The target is a YdhG-like domain-containing protein from Spirochaetota: MKVEIQHYISQFPENIQQKLLRIREILYEEVPDADEAIKYQLPTIIWHGNLIHYGAFKNHIGIYPSPNVLEQLKEEIKEYTTSKGAIQFNNVKELPEDLIRKIVIMRKIEKTEEINKSKV

The starting binder is a nanobody (VHH) of 118 residues: QVKLEESGGGLVQAGGSLRLSCAASGSTSSIFVMGWFRQAPGKEREFVADINLNTGSTYYADSVKGRFTIYRDNYKNTVYLQMNSLKPEDTAVYYCNAVNRDDLKEYWGQGTQVTVSS

Predicted starting complex, target first:
């Protein structure tokens, strides 16, 4: 884990730290060759550019895959607070780990398709 | 929908100090990060410092760490960059930057010139 990511995570209460670490673990399970950095004051997975941002806010954790991934999942994420490129997970609830993994897989596929289109 | 206005630039002797200000106006409720970048003639724009408006956390480029301090106004969407021990190498146009929490869209100011003479 890069020092800047460790520093970011350490500033939060222990329960939030554990959720951030679990999100990071899921990300690396699906994208094991990714790099990481702080972008926009947020932990960011780097895989052929910025892949996913994630971070903690006052009352929720946010994940930023892309507007297109969230649009494709609109029925599955109907019960969550969303914006164009962000989905929010309320701090008082358990992380929906299966949904998060699906978001990561779909974002990786989207990035792969973007790379393939630029070659054509 | 977000407008950033920088001020406080100018000419200063090496070793001197300046304070830059950036006021955000418009649809600012979702802005969670504000900061500063700089660009010297013939060089790429480089990160200087930013602040998380929710947590107060700050990051600094190594070249300014210990000399520059970023902080915010509690009642306004205004961010300050206190620049101490200024060097000729700090001469650049300084740009305010803000980031929207909802879509990570970035906003940029027009820039303010800082010139440090030896």
């Amino acid at each position: 884990m890069k020092v800047e990511i460790q520093h970011y995570i350490s500033q939060f209460p222990e329960n939030i730290q554990q959720k951030l670490l679990r999100i990071r673990e899921i990300l690396y399970e699906e994208v094991p060759d990714a790099d990481e950095a702080i972008k926009y004051q947020l932990p960011t997975i780097i895989w052929h550019g910025n892949l996913i941002h994630y971070g903690a806010f006052k009352n929720h954790i946010g994940i930023y895959p892309s507007p297109n991934v969230l649009e494709q999942l609109k029925e599955e994420i109907k019960e969550y607070t969303t914006s164009k490129g962000a989905i929010q997970f309320n701090n008082v609830k358990e992380l929906p780990e299966d949904l998060i993994r699906k978001i990561v897989i779909m974002r990786k596929i989207e990035k792969t398709e973007e790379i393939n289109k630029s070659k054509v | 929908q977000v407008k950033l206005e920088e001020s406080g630039g100018g000419l200063v002797q090496a070793g001197g100090s300046l304070r830059l200000s950036c006021a955000a106006s418009g649809s600012t409720s979702s802005i969670f990060v504000m900061g500063w970048f700089r660009q010297a003639p013939g060089k790429e724009r480089e990160f200087v410092a930013d602040i998380n408006l929710n947590t107060g956390s700050t990051y600094y480029a190594d070249s300014v760490k210990g000399r520059f301090t970023i902080y915010r106004d509690n009642y306004k969407n205004t961010v300050y960059l206190q620049m101490n021990s200024l060097k000729p190498e700090d001469t650049a146009v300084y740009y305010c930057n803000a980031v929207n929490r909802d879509d990570l869209k970035e906003y940029w100011g027009q820039g303010t010139q800082v010139t440090v003479s030896s």

The site centres on target Tyr40 and Gln41, in a loop between the strand residues Ile38 and Leu42. The binder's CDR1 touches target Gln41, Leu42 and Phe57, while CDR2 gathers around Gln41 and reaches Ile38 and the helical Gln11. CDR3 covers target Tyr40, Leu42, His53, Phe57 and Tyr64 and extends to Ser83.

All structures and binding outcomes here are predictions, with no affinity measurements behind them. Numbering is sequential along each chain and follows no antibody scheme. Each variant is made from, and compared with, the best design so far, called the incumbent.

## Variant 1: Phe32Tyr

Binder Phe32, in CDR1, rests against target Leu42 and Phe57, and Phe32Tyr adds a hydroxyl to its ring. Computed binding goes down. The ring keeps both partners, but binder Ser57 loses its hydrogen bond to target Gln11. The hydroxyl may be giving up water without finding a partner in return.

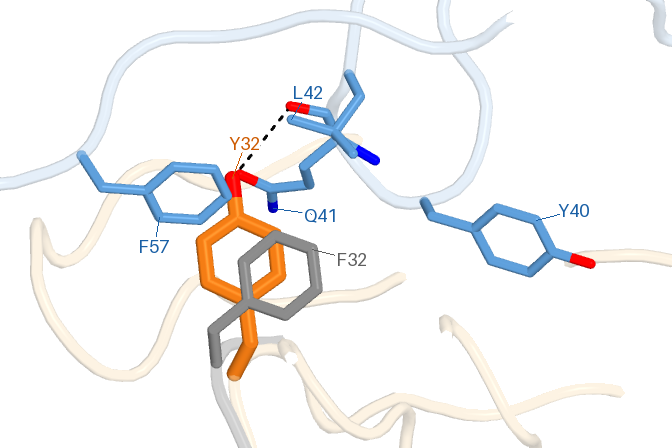
Phe32Tyr beside target Tyr40, Gln41, Leu42 and Phe57, with the old side chain gray, the new one orange and target residues blue. Throughout, dashed lines are the polar contacts of just the one model drawn; some don't hold up in repeat predictions, and the text doesn't count them.

## Variant 2: Leu104Ile

In CDR3, Leu104 sits among target Tyr40, Leu42, His53 and Tyr64. Leu104Ile moves its branch point toward the backbone, and computed binding falls. Isoleucine misses Leu42. Elsewhere, binder Glu106 gains a hydrogen bond to target Tyr40, while binder Ser57 loses its bond to Gln11. Since the two side chains are isomers, shape is the likely cause.

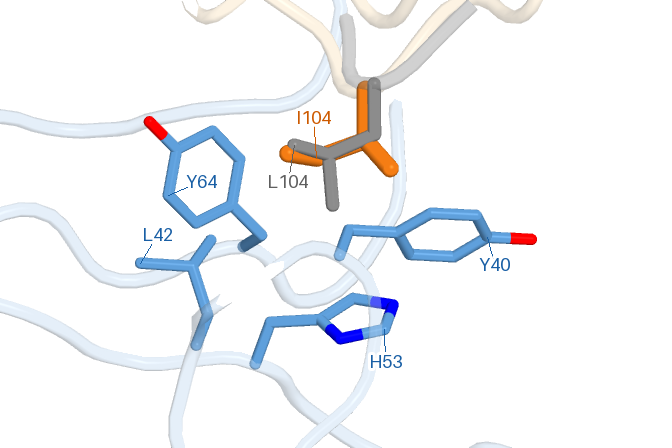
Leu104Ile among target Tyr40, Leu42, His53 and Tyr64.

## Variant 3: Arg101His

Arg101 of CDR3 lies against target Phe57 and hydrogen-bonds through its backbone to Tyr64. Arg101His brings in a shorter, mostly neutral side chain. Computed binding is about unchanged, so arginine stays. Both contacts persist, and binder Thr55 now touches target Gln11. Arginine's length and positive charge appear dispensable.

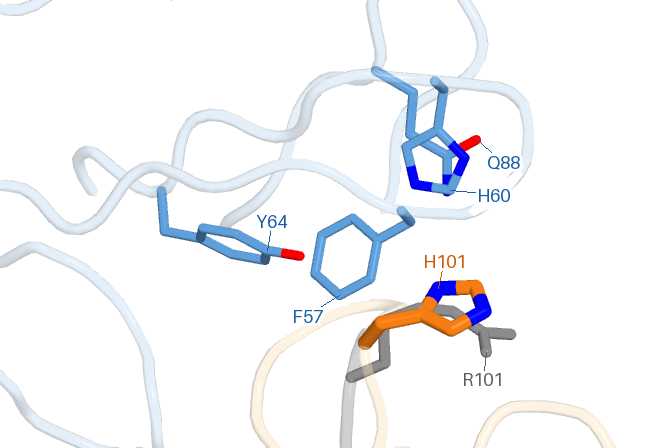
Arg101His with target Phe57, His60, Tyr64 and Gln88.

## Variant 4: Asp102Gly

The backbone of Asp102, in CDR3, hydrogen-bonds to target Ser83. Asp102Gly removes the side chain, which lowers computed binding. The backbone bond survives, but target Tyr40 loses its packing with binder Leu104 and gains a hydrogen bond to binder Glu106. Glycine's flexibility may loosen the loop that seats Leu104.

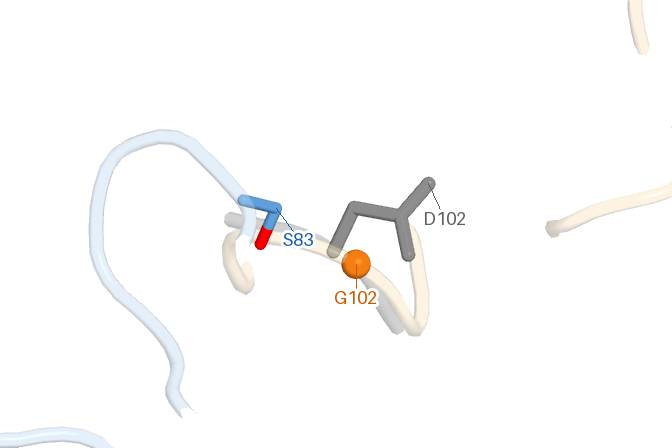
Asp102Gly next to target Ser83.

## Variant 5: Asp102Tyr

Asp102Tyr puts a large aromatic ring on the same binder residue, beside target Ser83. Computed binding drops. The backbone bond holds and the ring finds no new partner, while binder Glu106 gains a hydrogen bond to target Tyr40 and binder Ser57 loses its bond to Gln11. Glycine and tyrosine both remove a negative charge, which may be their shared cost.

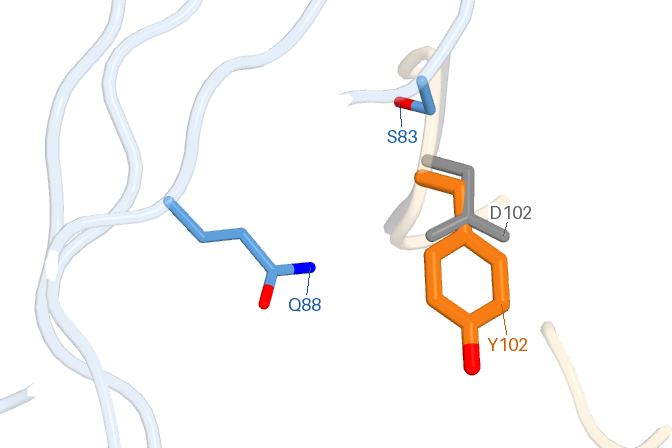
Asp102Tyr with target Ser83 and Gln88.

## Variant 6: Asn52Ile

Asn52, in CDR2, leans on target Gln41, and Asn52Ile replaces its amide with a branched hydrocarbon. The result is weaker computed binding. Isoleucine still touches Gln41, but the binder shifts on the target, and its Phe32 and Val33 lose their packing. Branching close to the backbone probably fits poorly here.

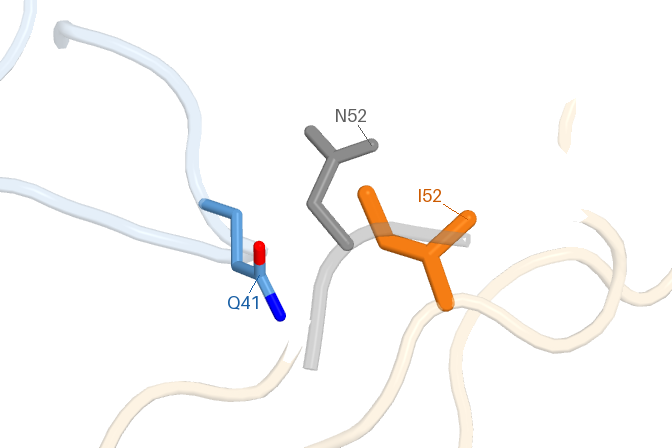
Asn52Ile against target Gln41.

## Variant 7: Leu104Gly

Leu104Gly deletes the binder side chain that lies among target Tyr40, Leu42, His53 and Tyr64. Computed binding goes down sharply. The binder can no longer be placed reliably on the target, so its new contacts are unknown. This suggests that the leucine is a hydrophobic anchor for the interface.

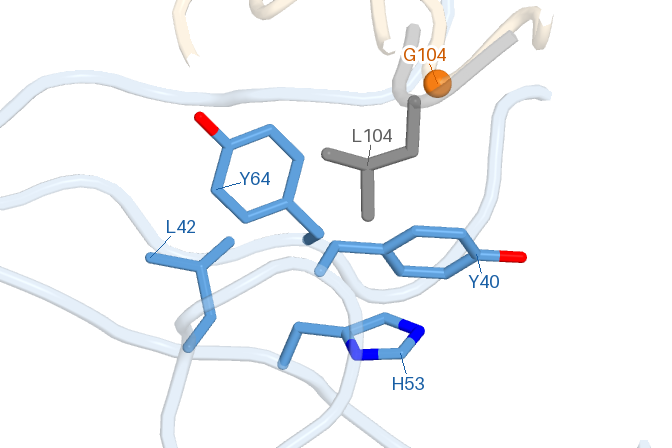
Leu104Gly laid onto the incumbent's pose, with target Tyr40, Leu42, His53 and Tyr64.

## Variant 8: Arg101Asp

Arg101Asp reverses the charge of the CDR3 residue that contacts target Phe57 and Tyr64. Computed binding goes up, and this variant becomes the incumbent. Aspartate keeps both contacts. In addition, binder Asp102 forms a backbone-to-backbone hydrogen bond with target Gly85, and binder Asp103 meets target Lys84. A more acidic loop may suit a surface bearing that lysine, which would fit the lack of gain from histidine.

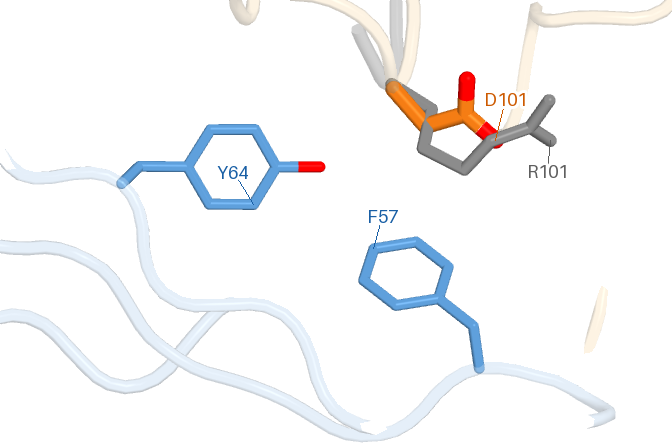
Arg101Asp beside target Phe57 and Tyr64.

## Variant 9: Val99Ile

Val99 of CDR3 touches target Tyr40, and Val99Ile lengthens it by one carbon. Computed binding falls steeply. The Tyr40 contact remains, but binder Asn52 parts from target Gln41 and binder Tyr59 from target Ile38. The extra bulk may prop the surfaces apart, with the effect felt in CDR2.

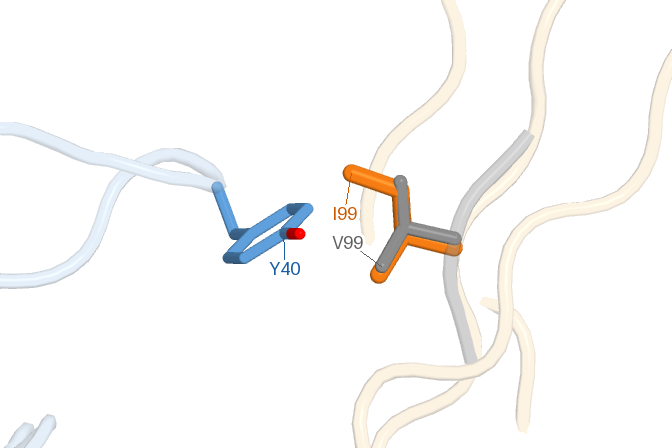
Val99Ile against target Tyr40.

## Variant 10: Ser57Gly

Binder Ser57, in CDR2, hydrogen-bonds to target Gln11 and, through its backbone, to Gln41. With Ser57Gly, computed binding declines. Only the backbone bond remains, so the missing hydroxyl is the simplest explanation, though added flexibility could contribute.

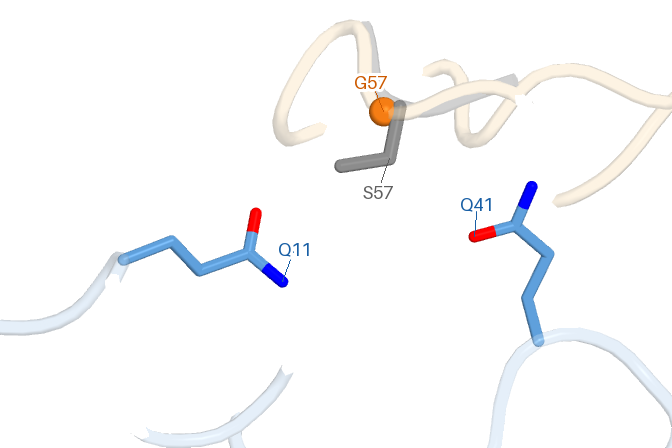
Ser57Gly with target Gln11 and Gln41.

## Variant 11: Leu104Met

Leu104Met offers a longer, unbranched side chain to the leucine's partners, target Tyr40, Leu42, His53 and Tyr64. A large loss of computed binding follows. Methionine reaches all the same residues, binder Asp102 gains a backbone bond with target Ala86, and binder Ser57 loses its bond to target Gln11. These changes hardly explain the size of the loss, but a flexible chain may fill the pocket less snugly.

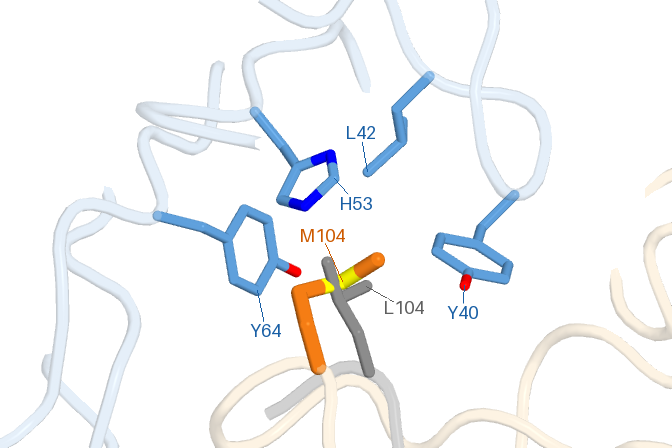
Leu104Met among target Tyr40, Leu42, His53 and Tyr64.

## Variant 12: Asn52Tyr

Binder Asn52 touches only target Gln41, and Asn52Tyr gives it a phenol ring. Computed binding rises, and the substitution joins Arg101Asp in the incumbent. Tyrosine lies against target Tyr8, Gln11 and Gln41 and hydrogen-bonds to the Gln41 backbone.

The rest of CDR2 adjusts. Binder Ser57 trades its hydrogen bonds for packing against target Gln11, binder Tyr59 reaches target His7, and binder Asp50 eases away from Gln41. The gain probably comes from a flat ring that bridges the target's helix and loop, as isoleucine could not.

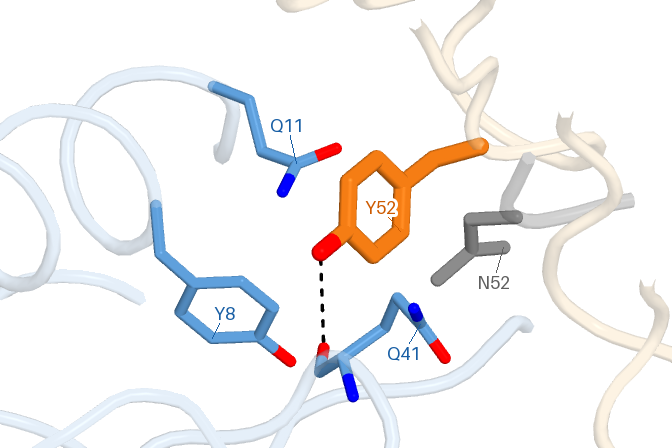
Asn52Tyr with target Tyr8, Gln11 and Gln41.

## Variant 13: Asp102Glu

Asp102Glu lengthens the acidic binder residue whose backbone bonds to target Ser83. Computed binding holds about level, and the incumbent keeps aspartate. The backbone bond is preserved. Taken with glycine and tyrosine, both tried on an earlier incumbent, this suggests that charge matters more here than exact length.

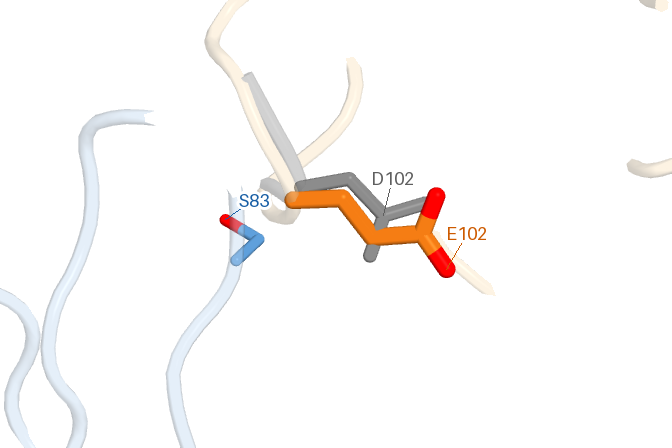
Asp102Glu next to target Ser83.

## Variant 14: Phe32Tyr

Binder Phe32 still rests on target Leu42 and Phe57, and Phe32Tyr is now made alongside Asp101 and Tyr52. There is little change in computed binding, so phenylalanine stays. Tyrosine keeps the packing and adds a hydrogen bond to the backbone of target Tyr40. That bond, absent in variant 1, may repay the cost of burying the hydroxyl. The same substitution can fare differently once other positions change.

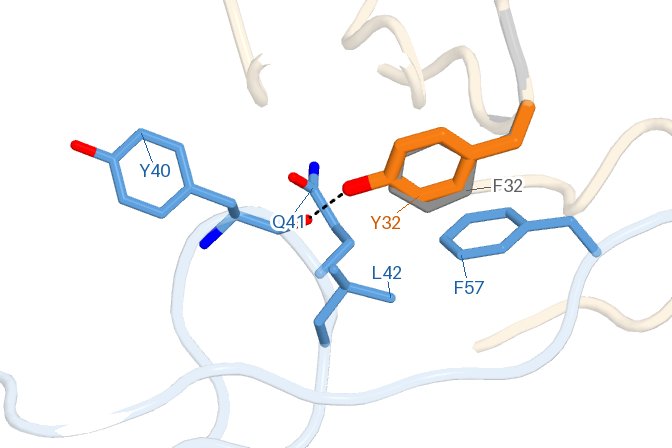
Phe32Tyr beside target Tyr40, Gln41, Leu42 and Phe57.

## Variant 15: Thr55Ile

In the incumbent, Thr55 of CDR2 hydrogen-bonds to target Gln11 and packs against both Gln11 and Phe12. Thr55Ile replaces its hydroxyl with an ethyl group, and computed binding drops a long way. Isoleucine retains only Phe12. Binder Ser57 regains its bond to Gln11, and the CDR3 contacts with target Lys84 and Gly85, which had lapsed, return. These apparently cannot replace threonine's small, polar fit against Gln11.

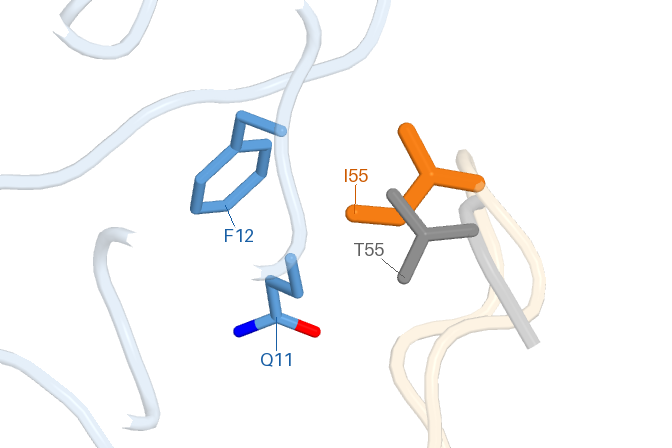
Thr55Ile with target Gln11 and Phe12.

## Variant 16: Phe32Trp

Phe32Trp enlarges the CDR1 ring that meets target Leu42 and Phe57. Computed binding is much lower. Tryptophan touches the same residues, so the contacts offer no explanation. The indole may be too wide for a space that suits a single ring.

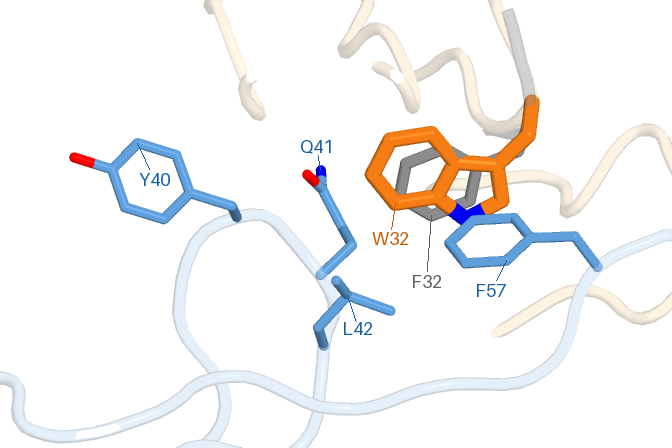
Phe32Trp beside target Tyr40, Gln41, Leu42 and Phe57.

## Variant 17: Asp50Trp

Asp50, in CDR2, now only grazes target Gln41. Asp50Trp exchanges this small acid for a large aromatic group. Computed binding goes up, and the substitution is carried forward. Tryptophan packs against target Ile38 and Gln41, probably filling unused space while removing a charge from beside a hydrophobic residue.

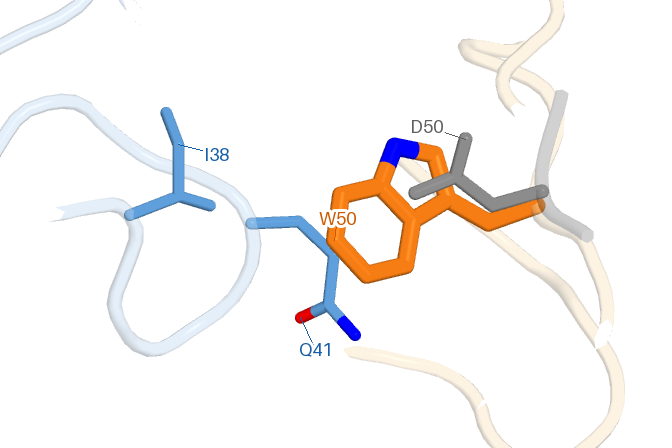
Asp50Trp against target Ile38 and Gln41.

## Variant 18: Val33Ile

Val33 of CDR1 contacts target Gln41, and Val33Ile adds one carbon. This brings computed binding down heavily. Isoleucine still meets Gln41, and binder Tyr59 gains a hydrogen bond to the backbone of target His7, but binder Thr55 loses its packing against Gln11. Crowding around Gln41 may be nudging CDR2 out of place.

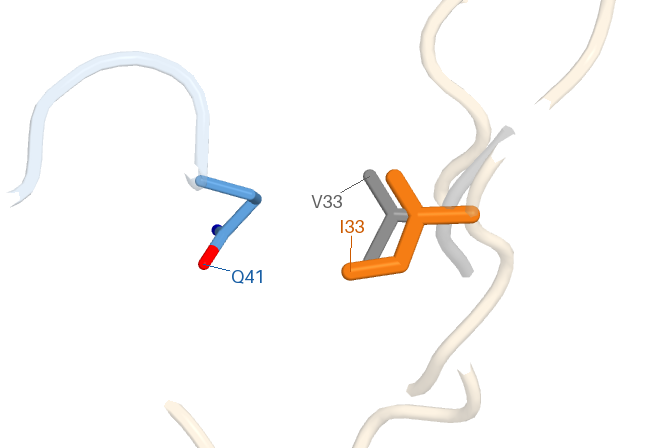
Val33Ile against target Gln41.

## The final design

The best design overall carries Asp50Trp, Asn52Tyr and Arg101Asp: QVKLEESGGGLVQAGGSLRLSCAASGSTSSIFVMGWFRQAPGKEREFVAWIYLNTGSTYYADSVKGRFTIYRDNYKNTVYLQMNSLKPEDTAVYYCNAVNDDDLKEYWGQGTQVTVSS

Its computed binding is far above that of the starting nanobody, and its interface is predicted with confidence.

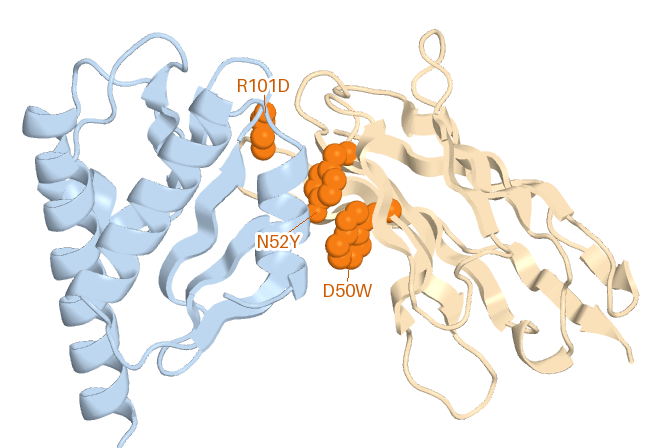
The whole final complex, with the target pale blue, the binder pale orange and the side chains from Asp50Trp, Asn52Tyr and Arg101Asp as orange spheres.

## What this target wants

The predictions favor a binder that encloses target Gln41 and extends onto the nearby helix. Large aromatics do this in CDR2, with Trp50 covering target Ile38 and Tyr52 reaching target Tyr8 and Gln11. Small polar residues complete the patch: binder Thr55 hydrogen-bonds to target Gln11, binder Asn97 bonds to Gln41, and serine is preferred to glycine at binder position 57, at least before Tyr52 is added.

In CDR3, they favor leucine at 104, seated among target Tyr40, Leu42, His53 and Tyr64. They also favor acidic residues at binder positions 101 and 102, whose backbones bond to target Tyr64 and Ser83. At binder position 32, a single aromatic ring suits target Leu42 and Phe57, with phenylalanine the safer choice.

Computed binding argues against enlarging binder Val33 or Val99, placing tryptophan at 32 or isoleucine at 52 or 55, removing the acid at 102, and reshaping Leu104. Added bulk is predicted to help where it reaches new target surface, and to hurt where the existing side chain already seems to fit closely.